The target is a DUF2488 family protein from an unclassified Synechococcus.

Target sequence: MDTYYFVAASERFLTEEEPLEEVLRERARDYSEKGKTIDFWLVRQPRFLDCDELTDQTKAVPRPAAAVISTDSTFIDFMKLRLEYVLKGSFNAPSAAVPDPLASNQTT

Starting nanobody, numbered sequentially along the chain: EVQLVESGGGVVQPGGSLRLSCAASGSSISGKVLAWYRQAPGKQRELVALINTDGEIYSADSVKGRFTISRVNAKDTVYLQMNSLRPEDTALYYCYMMTKRLIFVDVYWGQGTLVTVSS

Folding the sequences together gives this model.
């Protein structure tokens, strides 16, 4: 069981209006150059947002939602400052409430 | 192209058993998150059982002790053994696979196999 940190907002905001993909890919490239294992993800329609323990916090986030999730709390603090209008939080996984931290309800 | 194809659904009486199968093509199931979901008429799709990347198994409370998810990596096949079936288990059952792709996740759904439990 590990702690995961996140910023969440509408899917449109995180994937279209704020073009974060390029920023995250550049960070991934830097990780690769330094031999670091990826510890951050952009997940569309993440399941953890709807678990009972988080629902009160996350119900204000418009659906469909997306999140940037990481085990690196400093990175998530940076993302919160960069984006300004996102919900920041954390959860523990795996657990009965969140069997997989990255599980998504997205459809193809 | 990744595809998931379910089979094994059908009509069964209460108390009966069925085994659902889900064949994956275009990708190995090894190291992936695998699950079964179901959707009854007029209801939202719900998680039935899941195997995470560490091999830990999670099941919905409504099916604990009755349904068992399993996999055979060599066959790229996921199973759901359903025992002691009840009318409320009637639903379309979907196979689900999720994998990481760098900073993203990819999610795949099957088309579903219908299970009807009626007396």
């Amino acid at each position: 069981m590990d702690t995961y940190y996140f910023v969440a907002a509408s899917e449109r905001f995180l994937t279209e209006e704020e073009p974060l993909e390029e920023v995250l890919r550049e960070r991934a490239r830097d990780y690769s150059e330094k031999g670091k294992t990826i510890d951050f993800w952009l997940v569309r329609q993440p399941r953890f947002l709807d678990c009972d323990e988080l629902t009160d916090q996350t119900k204000a986030v418009p659906r469909p939602a997306a999140a940037v999730i990481s085990t690196d709390s400093t990175f998530i603090d940076f993302m919160k400052l960069r984006l300004e209008y996102v919900l920041k939080g954390s959860f523990n996984a795996p657990s009965a409430a969140v069997p997989d931290p990255l599980a998504s309800n997205q459809t193809t | 192209e990744v595809q998931l194809v379910e089979s094994g659904g059908g009509v069964v009486q209460p108390g009966g058993s069925l085994r659902l199968s889900c064949a994956a093509s275009g990708s190995s199931i090894s190291g992936k998150v695998l699950a079964w979901y179901r959707q009854a008429p007029g209801k939202q799709r719900e998680l039935v059982a899941l195997i995470n990347t560490d091999g830990e198994i999670y099941s919905a409370d409504s099916v604990k002790g009755r349904f068992t998810i399993s996999r055979v990596n060599a066959k790229d096949t996921v199973y759901l053994q359903m025992n002691s079936l009840r009318p409320e288990d009637t639903a379309l059952y979907y196979c689900y696979m999720m994998t990481k792709r760098l900073i993203f996740v990819d999610v795949y759904w099957g088309q579903g196999t219908l299970v009807t439990v009626s007396s």

The structures and binding effects described here are all computed predictions rather than measurements.

The first design changes the nanobody's asparagine 52 to tyrosine and isoleucine 103 to valine, and its predicted hold on the target is much looser than that of the starting sequence. Asn52, in CDR2, only grazes the target's Pro94, Pro99 and Asp100. Ile103, in CDR3, nestles among the target's Leu24, Arg25, Ile38 and Phe40, and makes a backbone hydrogen bond to its Leu42. The variant cannot be placed reliably, so neither substitution can be singled out.

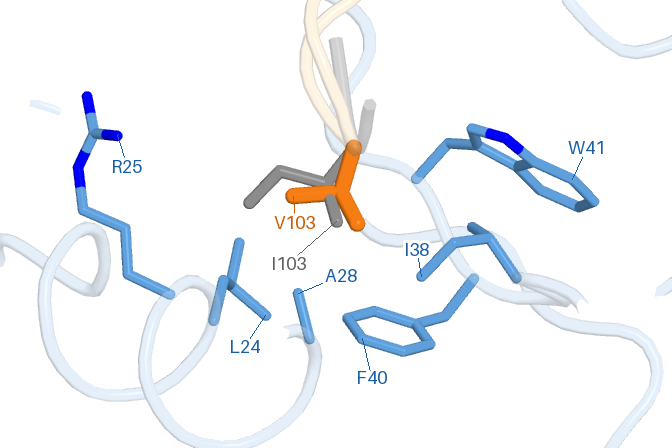
Isoleucine 103 to valine near the target's Leu24, Ile38 and Phe40, with the old side chain gray, the new one orange and target residues blue. These views use one predicted model apiece and draw its polar contacts as dashes; a bond that most other predictions lack is treated as absent in the text.

With isoleucine 29 to valine and isoleucine 103 to valine, the modelled grip neither tightens nor loosens appreciably. Position 29, in CDR1, makes no lasting contact with either side chain. Val103, a carbon shorter, no longer reaches the target's helix at Leu24 and Arg25, but keeps Ile38, Phe40 and the backbone bond to Leu42. The nanobody's Val105 loses a backbone hydrogen bond to target Gln106. Valine can evidently serve at 103, which casts suspicion on Tyr52 in the previous design. The starting sequence remains the parent.

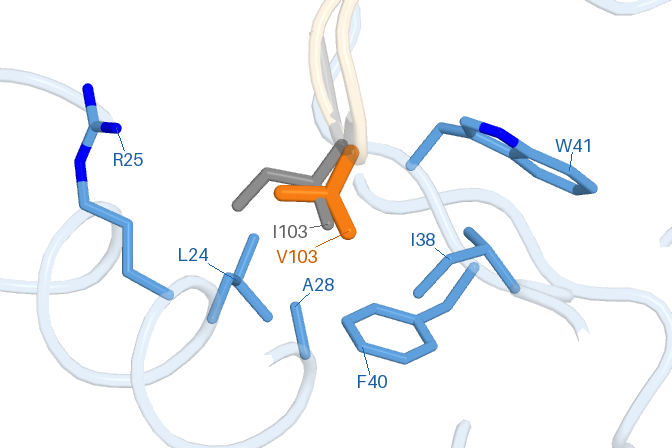
Isoleucine 103 to valine beside the target's Leu24, Arg25, Ile38 and Phe40.

Next come asparagine 52 to tyrosine and phenylalanine 104 to leucine, and predicted binding is weaker than for the parent sequence. Tyr52 gains a hydrogen bond to the backbone of target Pro99, while Leu104, in CDR3, keeps the target's Glu21 and Leu42 but gives up Arg25. Elsewhere, the nanobody's Arg45 and Leu47 pick up target Arg47 and Pro99 respectively, and its Met98 loses target Leu102. The new contacts bring no net benefit, perhaps because the bulky tyrosine shifts the fit.

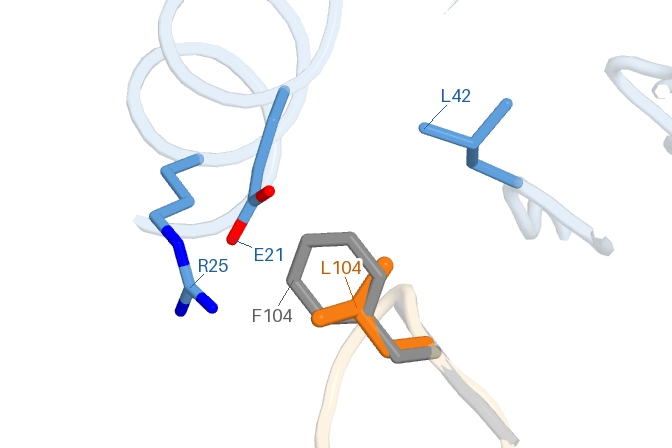
Phenylalanine 104 to leucine, with the target's Glu21, Arg25 and Leu42.

For tyrosine 96 to glutamine with arginine 101 to proline, the prediction is a large loss. Tyr96, at the base of CDR3, hydrogen-bonds to the backbone of target Ser104, and Arg101 sits near the like-charged target Arg25. No dependable complex emerges. Glutamine may be too short to replace the tyrosine, or proline may distort the loop.

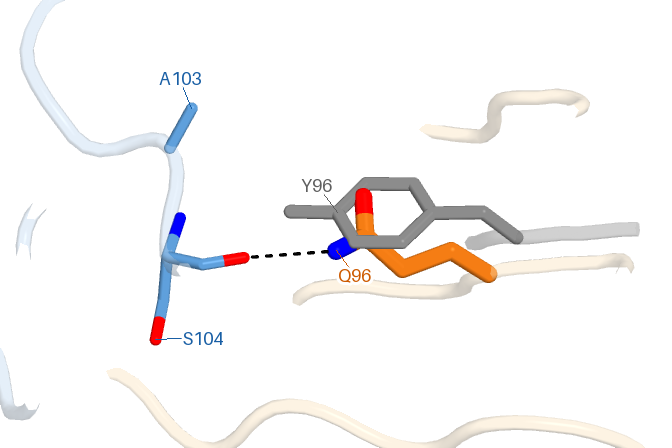
Tyrosine 96 to glutamine near the target's Ala103 and Ser104.

Changing arginine 101 to aspartate and leucine 102 to methionine gives, by the model's reckoning, a far weaker binder than the parent sequence. An acid near the target's Arg25 looks attractive, but Asp101 finds no stable partner. Meanwhile, the nanobody's Leu102 rests against target Ala28 and Ile38, which methionine only brushes. Contacts with target Ala96 and Gln106 are also lost, though one with Pro99 is gained. Removing the repulsion apparently cannot make up for a looser fit.

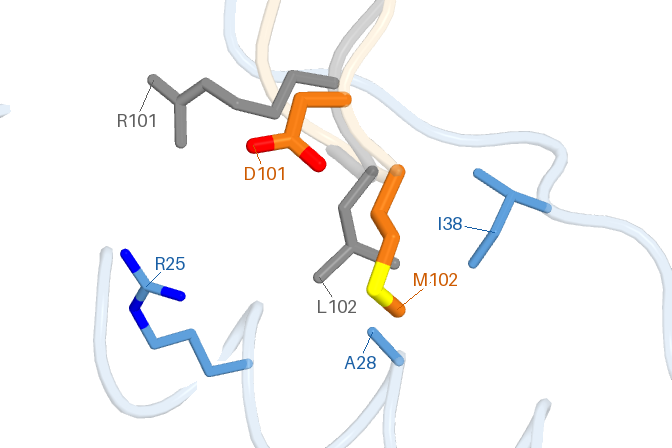
Arginine 101 to aspartate and leucine 102 to methionine, with the target's Arg25, Ala28 and Ile38.

Isoleucine 103 to lysine together with phenylalanine 104 to proline leaves the predicted hold much looser. The binding mode is unresolved, but the parent suggests reasons. Lysine would bring a charge into a largely hydrophobic pocket beside target Arg25, and proline would constrain the backbone right next to the hydrogen bond with target Leu42.

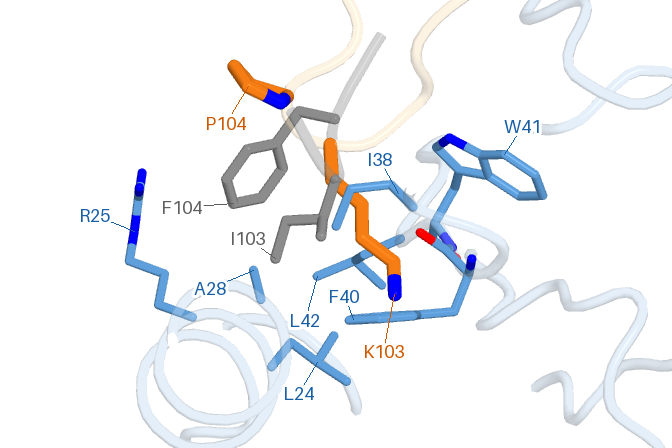
Isoleucine 103 to lysine and phenylalanine 104 to proline, overlaid on the parent complex near the target's Leu24, Arg25, Phe40 and Leu42.

With valine 33 to arginine and valine 105 to asparagine, the computed grip loosens sharply. Val33, in CDR1, touches target Asp100, and Val105, in CDR3, lies against target Val43 and Leu102. Arginine might in principle pair with the aspartate, but there is no trustworthy structure to show it. It may be too large here, or asparagine too polar for its greasy neighbours.

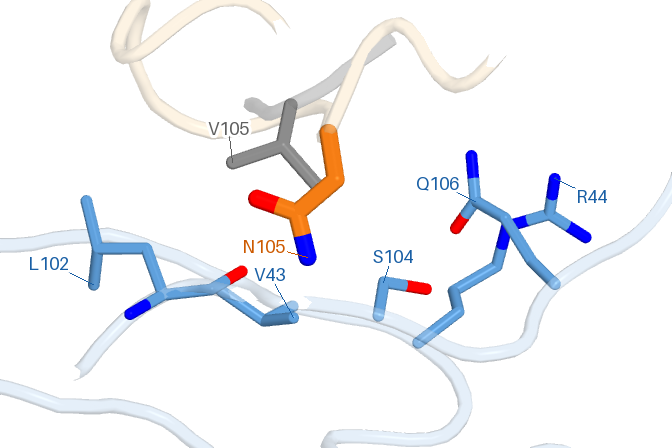
Valine 105 to asparagine, overlaid on the parent complex near the target's Val43, Leu102 and Gln106.

Tyrosine 58 to phenylalanine is now paired with phenylalanine 104 to leucine, and predicted binding is stronger than for the parent sequence. Tyr58, in CDR2, covers the target loop at Ser95, Ala96 and Pro99, and phenylalanine extends that contact to Pro94. A ring without the hydroxyl plausibly suits this proline-rich surface. Leu104 again touches target Glu21 and Leu42. Its presence in both a weaker and a stronger design suggests that its partner matters, although neither substitution is tested alone. This design becomes the parent sequence.

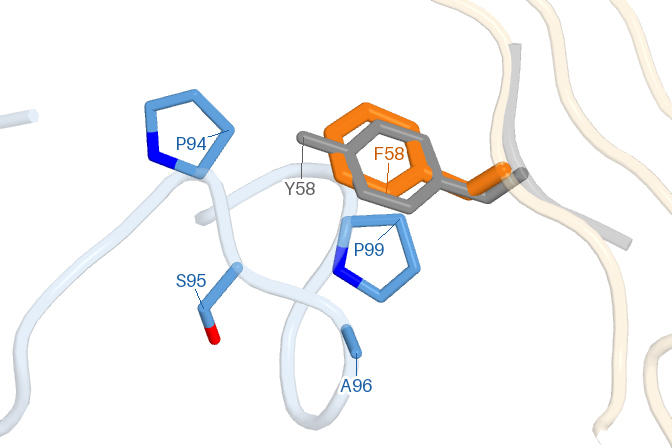
Tyrosine 58 to phenylalanine against the target's Pro94, Ser95, Ala96 and Pro99.

The computed verdict on tyrosine 96 to glutamate with leucine 104 to tyrosine is a large loss. Glu96 only skims target Ser104, without the hydrogen bond. Tyr104 hydrogen-bonds to target Glu21 but abandons Leu42. The nanobody's Ile103 and Val105 lose target Arg25 and Val43 respectively, while its Met98 gains Asp100 and its Arg101 draws away from Arg25. A polar contact seems poor compensation for this loosening of CDR3.

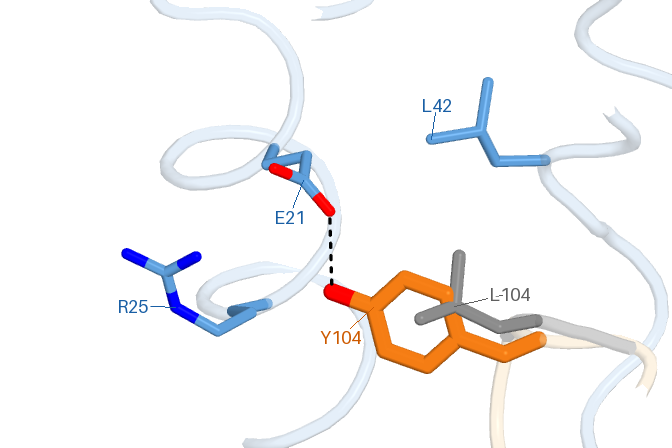
Leucine 104 to tyrosine, with the target's Glu21, Arg25 and Leu42.

Leucine 50 to valine with tyrosine 96 to arginine is predicted to make a far weaker binder than the parent sequence. The nanobody docks differently. Leu50, in CDR2, normally leans on target Pro99, whereas Val50 grazes target Arg82, and Arg96 trades the bond to target Ser104 for a salt bridge with Glu18. That bridge belongs to a less favorable arrangement, so it adds nothing to the original interface.

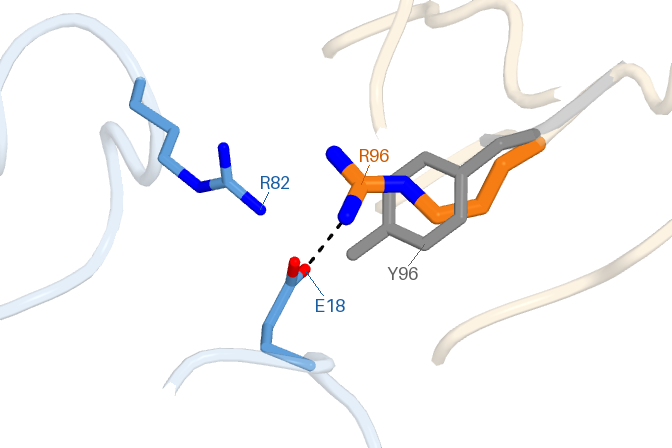
Tyrosine 96 to arginine near the target's Glu18 and Arg82, with the parent overlaid on the variant's pose.

Tyrosine 96 to glycine with arginine 101 to lysine leaves the modelled hold much looser, with no well-defined complex. Lysine preserves the charge at 101, whereas glycine removes the whole side chain that reaches target Ser104. Position 96 is therefore the likelier cause, as glutamine, glutamate and arginine there also accompany large predicted losses.

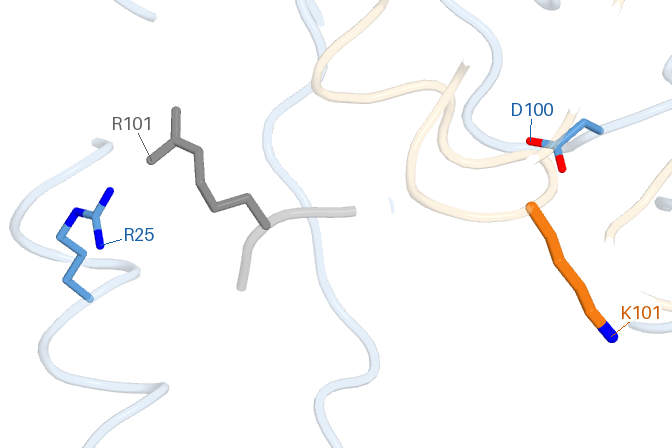
Arginine 101 to lysine, overlaid on the parent complex near the target's Arg25 and Asp100.

With phenylalanine 58 to valine and isoleucine 103 to leucine, the predicted grip loosens greatly, and the nanobody's placement is uncertain. Both substitutions stay hydrophobic, so shape probably matters. Valine is too small to span the target loop from Pro94 to Pro99 as a ring does, and leucine branches differently in the pocket by target Ile38 and Phe40.

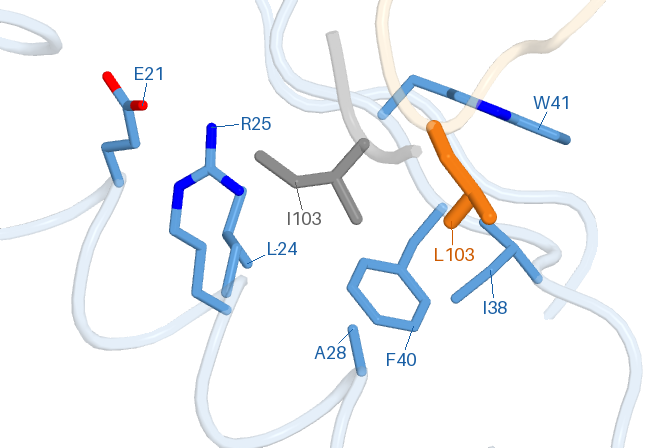
Isoleucine 103 to leucine, overlaid on the parent complex among the target's Leu24, Ile38 and Phe40.

The next design carries glutamate 56 to glycine and isoleucine 103 to valine, and its computed binding is far weaker than the parent's. Glu56, in CDR2, scarcely reaches target Pro94, and Val103 is tolerated in the second design, so the contacts do not explain this. With no reliable structure, I can only suggest that glycine makes CDR2 too flexible, or that valine leaves little margin for another change.

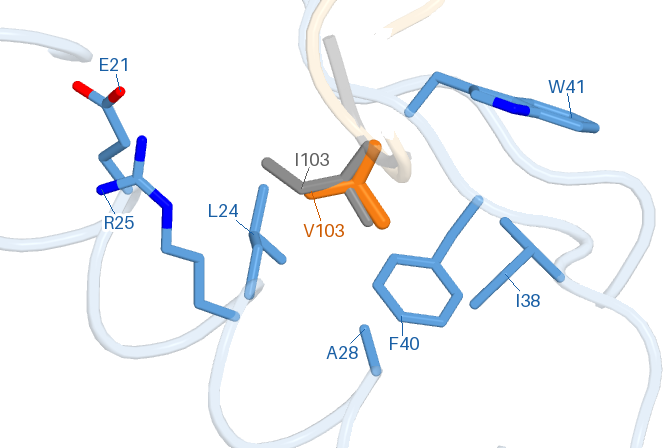
Isoleucine 103 to valine near the target's Leu24, Arg25, Ile38 and Phe40.

For leucine 104 to glycine with valine 107 to leucine, the model calls a large loss and settles on no convincing complex. Glycine removes the side chain that meets target Glu21 and Leu42, and probably makes CDR3 more mobile. Val107, further along that loop, contacts target Gln106, where a longer leucine might also fit poorly.

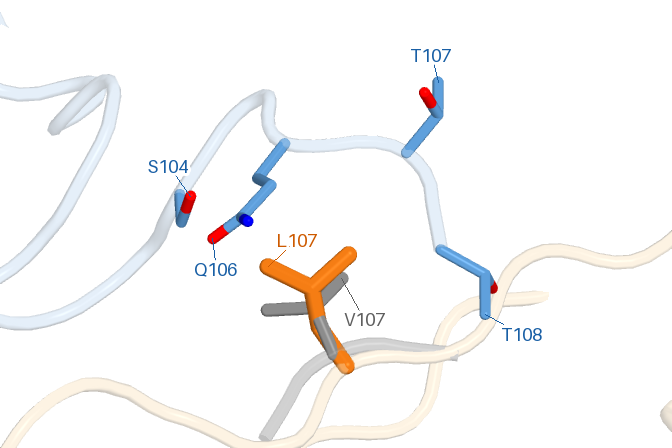
Valine 107 to leucine beside the target's Ser104, Gln106, Thr107 and Thr108.

Glutamate 56 to arginine with valine 105 to serine yields, in the model, a much weaker binder than the parent sequence, and its orientation remains unclear. The charge reversal is at the rim, while serine withdraws hydrophobic surface from target Val43 and Leu102. Together with the asparagine result, this suggests that 105 should stay nonpolar, though Arg56 may contribute.

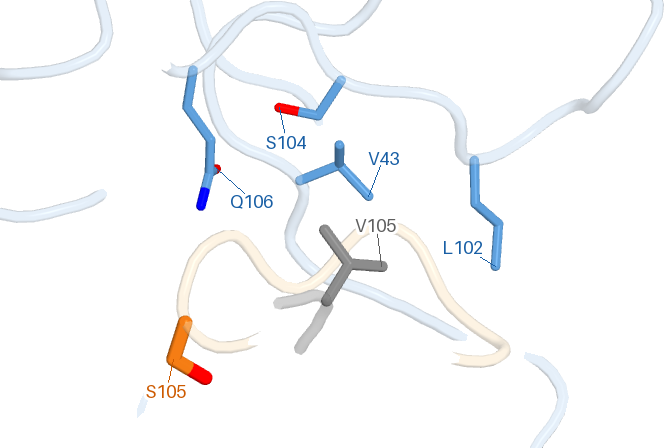
Valine 105 to serine, overlaid on the parent complex near the target's Val43, Leu102 and Gln106.

Methionine 98 to arginine with lysine 100 to leucine leaves the predicted hold much tighter. Met98, in CDR3, lies against target Leu102 and Ala103. Arg98 keeps the Leu102 contact and adds a salt bridge to target Asp100, plausibly because it offers both a long aliphatic stem and a charged tip. The nanobody's Leu100 only brushes target Trp41 and Leu102, but it takes the lysine's charge away from those hydrophobic residues. Its Ile103 loses contact with target Arg25. Both substitutions are carried into the new parent sequence.

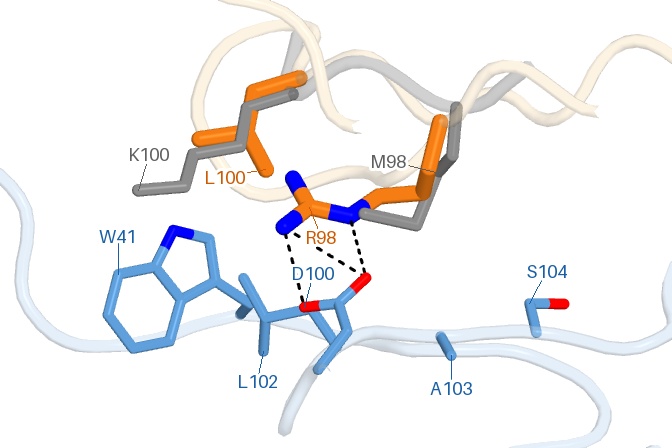
Methionine 98 to arginine and lysine 100 to leucine, with the target's Trp41, Asp100, Leu102 and Ala103.

With phenylalanine 58 to tyrosine and leucine 100 to lysine, both returns to starting residues, the modelled grip loosens sharply. The complex can no longer be placed with confidence, even though Arg98 is still present, so that arginine is not sufficient by itself. The predicted gain seems to depend on Phe58 against the target's prolines, on an uncharged residue at 100, or on both.

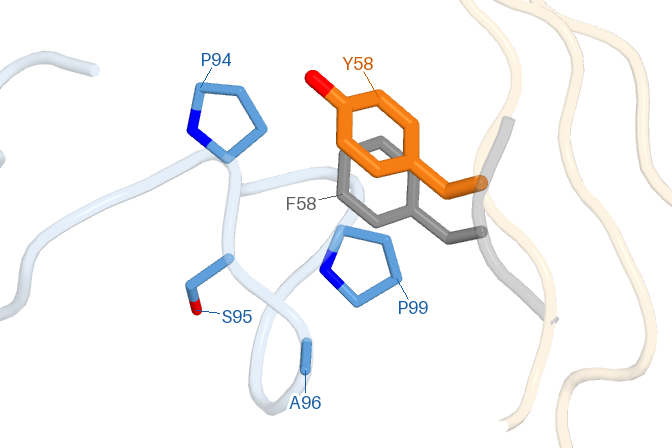
Phenylalanine 58 to tyrosine beside the target's Pro94, Ser95, Ala96 and Pro99.

The best design overall carries tyrosine 58 to phenylalanine, methionine 98 to arginine, lysine 100 to leucine and phenylalanine 104 to leucine. Its interface is confidently modelled, and it is predicted to bind far better than the starting nanobody.

Final sequence: EVQLVESGGGVVQPGGSLRLSCAASGSSISGKVLAWYRQAPGKQRELVALINTDGEIFSADSVKGRFTISRVNAKDTVYLQMNSLRPEDTALYYCYMRTLRLILVDVYWGQGTLVTVSS

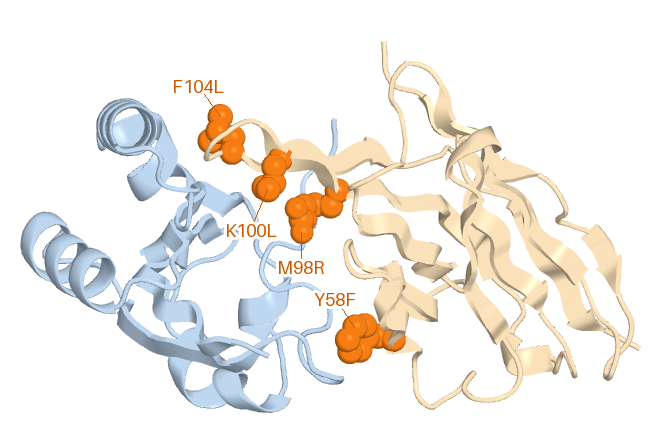
The final complex, with the target pale blue, the nanobody pale orange and side chains that differ from the start as orange spheres.

The predictions favor a binder that lays a hydrophobic stretch of CDR3 between the target's helix and strand. That means leucine at 102 against target Ala28 and Ile38, isoleucine at 103 in the Leu24, Ile38 and Phe40 pocket with its backbone bonded to Leu42, leucine at 104 against Glu21 and Leu42, and valine at 105 against Val43. Along the target's C-terminal loop, they favor the binder's Phe58 and Leu50 over Pro99, its Tyr96 bonded to the Ser104 backbone, and its Arg98 paired with Asp100, accompanied by leucine at 100. In the framework, the binder's Tyr37 and Trp109 hydrogen-bond to target Arg47 and Gln106, though neither is varied here.

Since substitutions always come in pairs, the cautions for individual positions are inferences. The predictions disfavor replacing the binder's Tyr96, putting polar or charged residues at 103 to 105, introducing glycine or proline into CDR3, shrinking the ring at 58 and placing tyrosine at 52. New polar contacts appear to help only when the surrounding hydrophobic fit is preserved.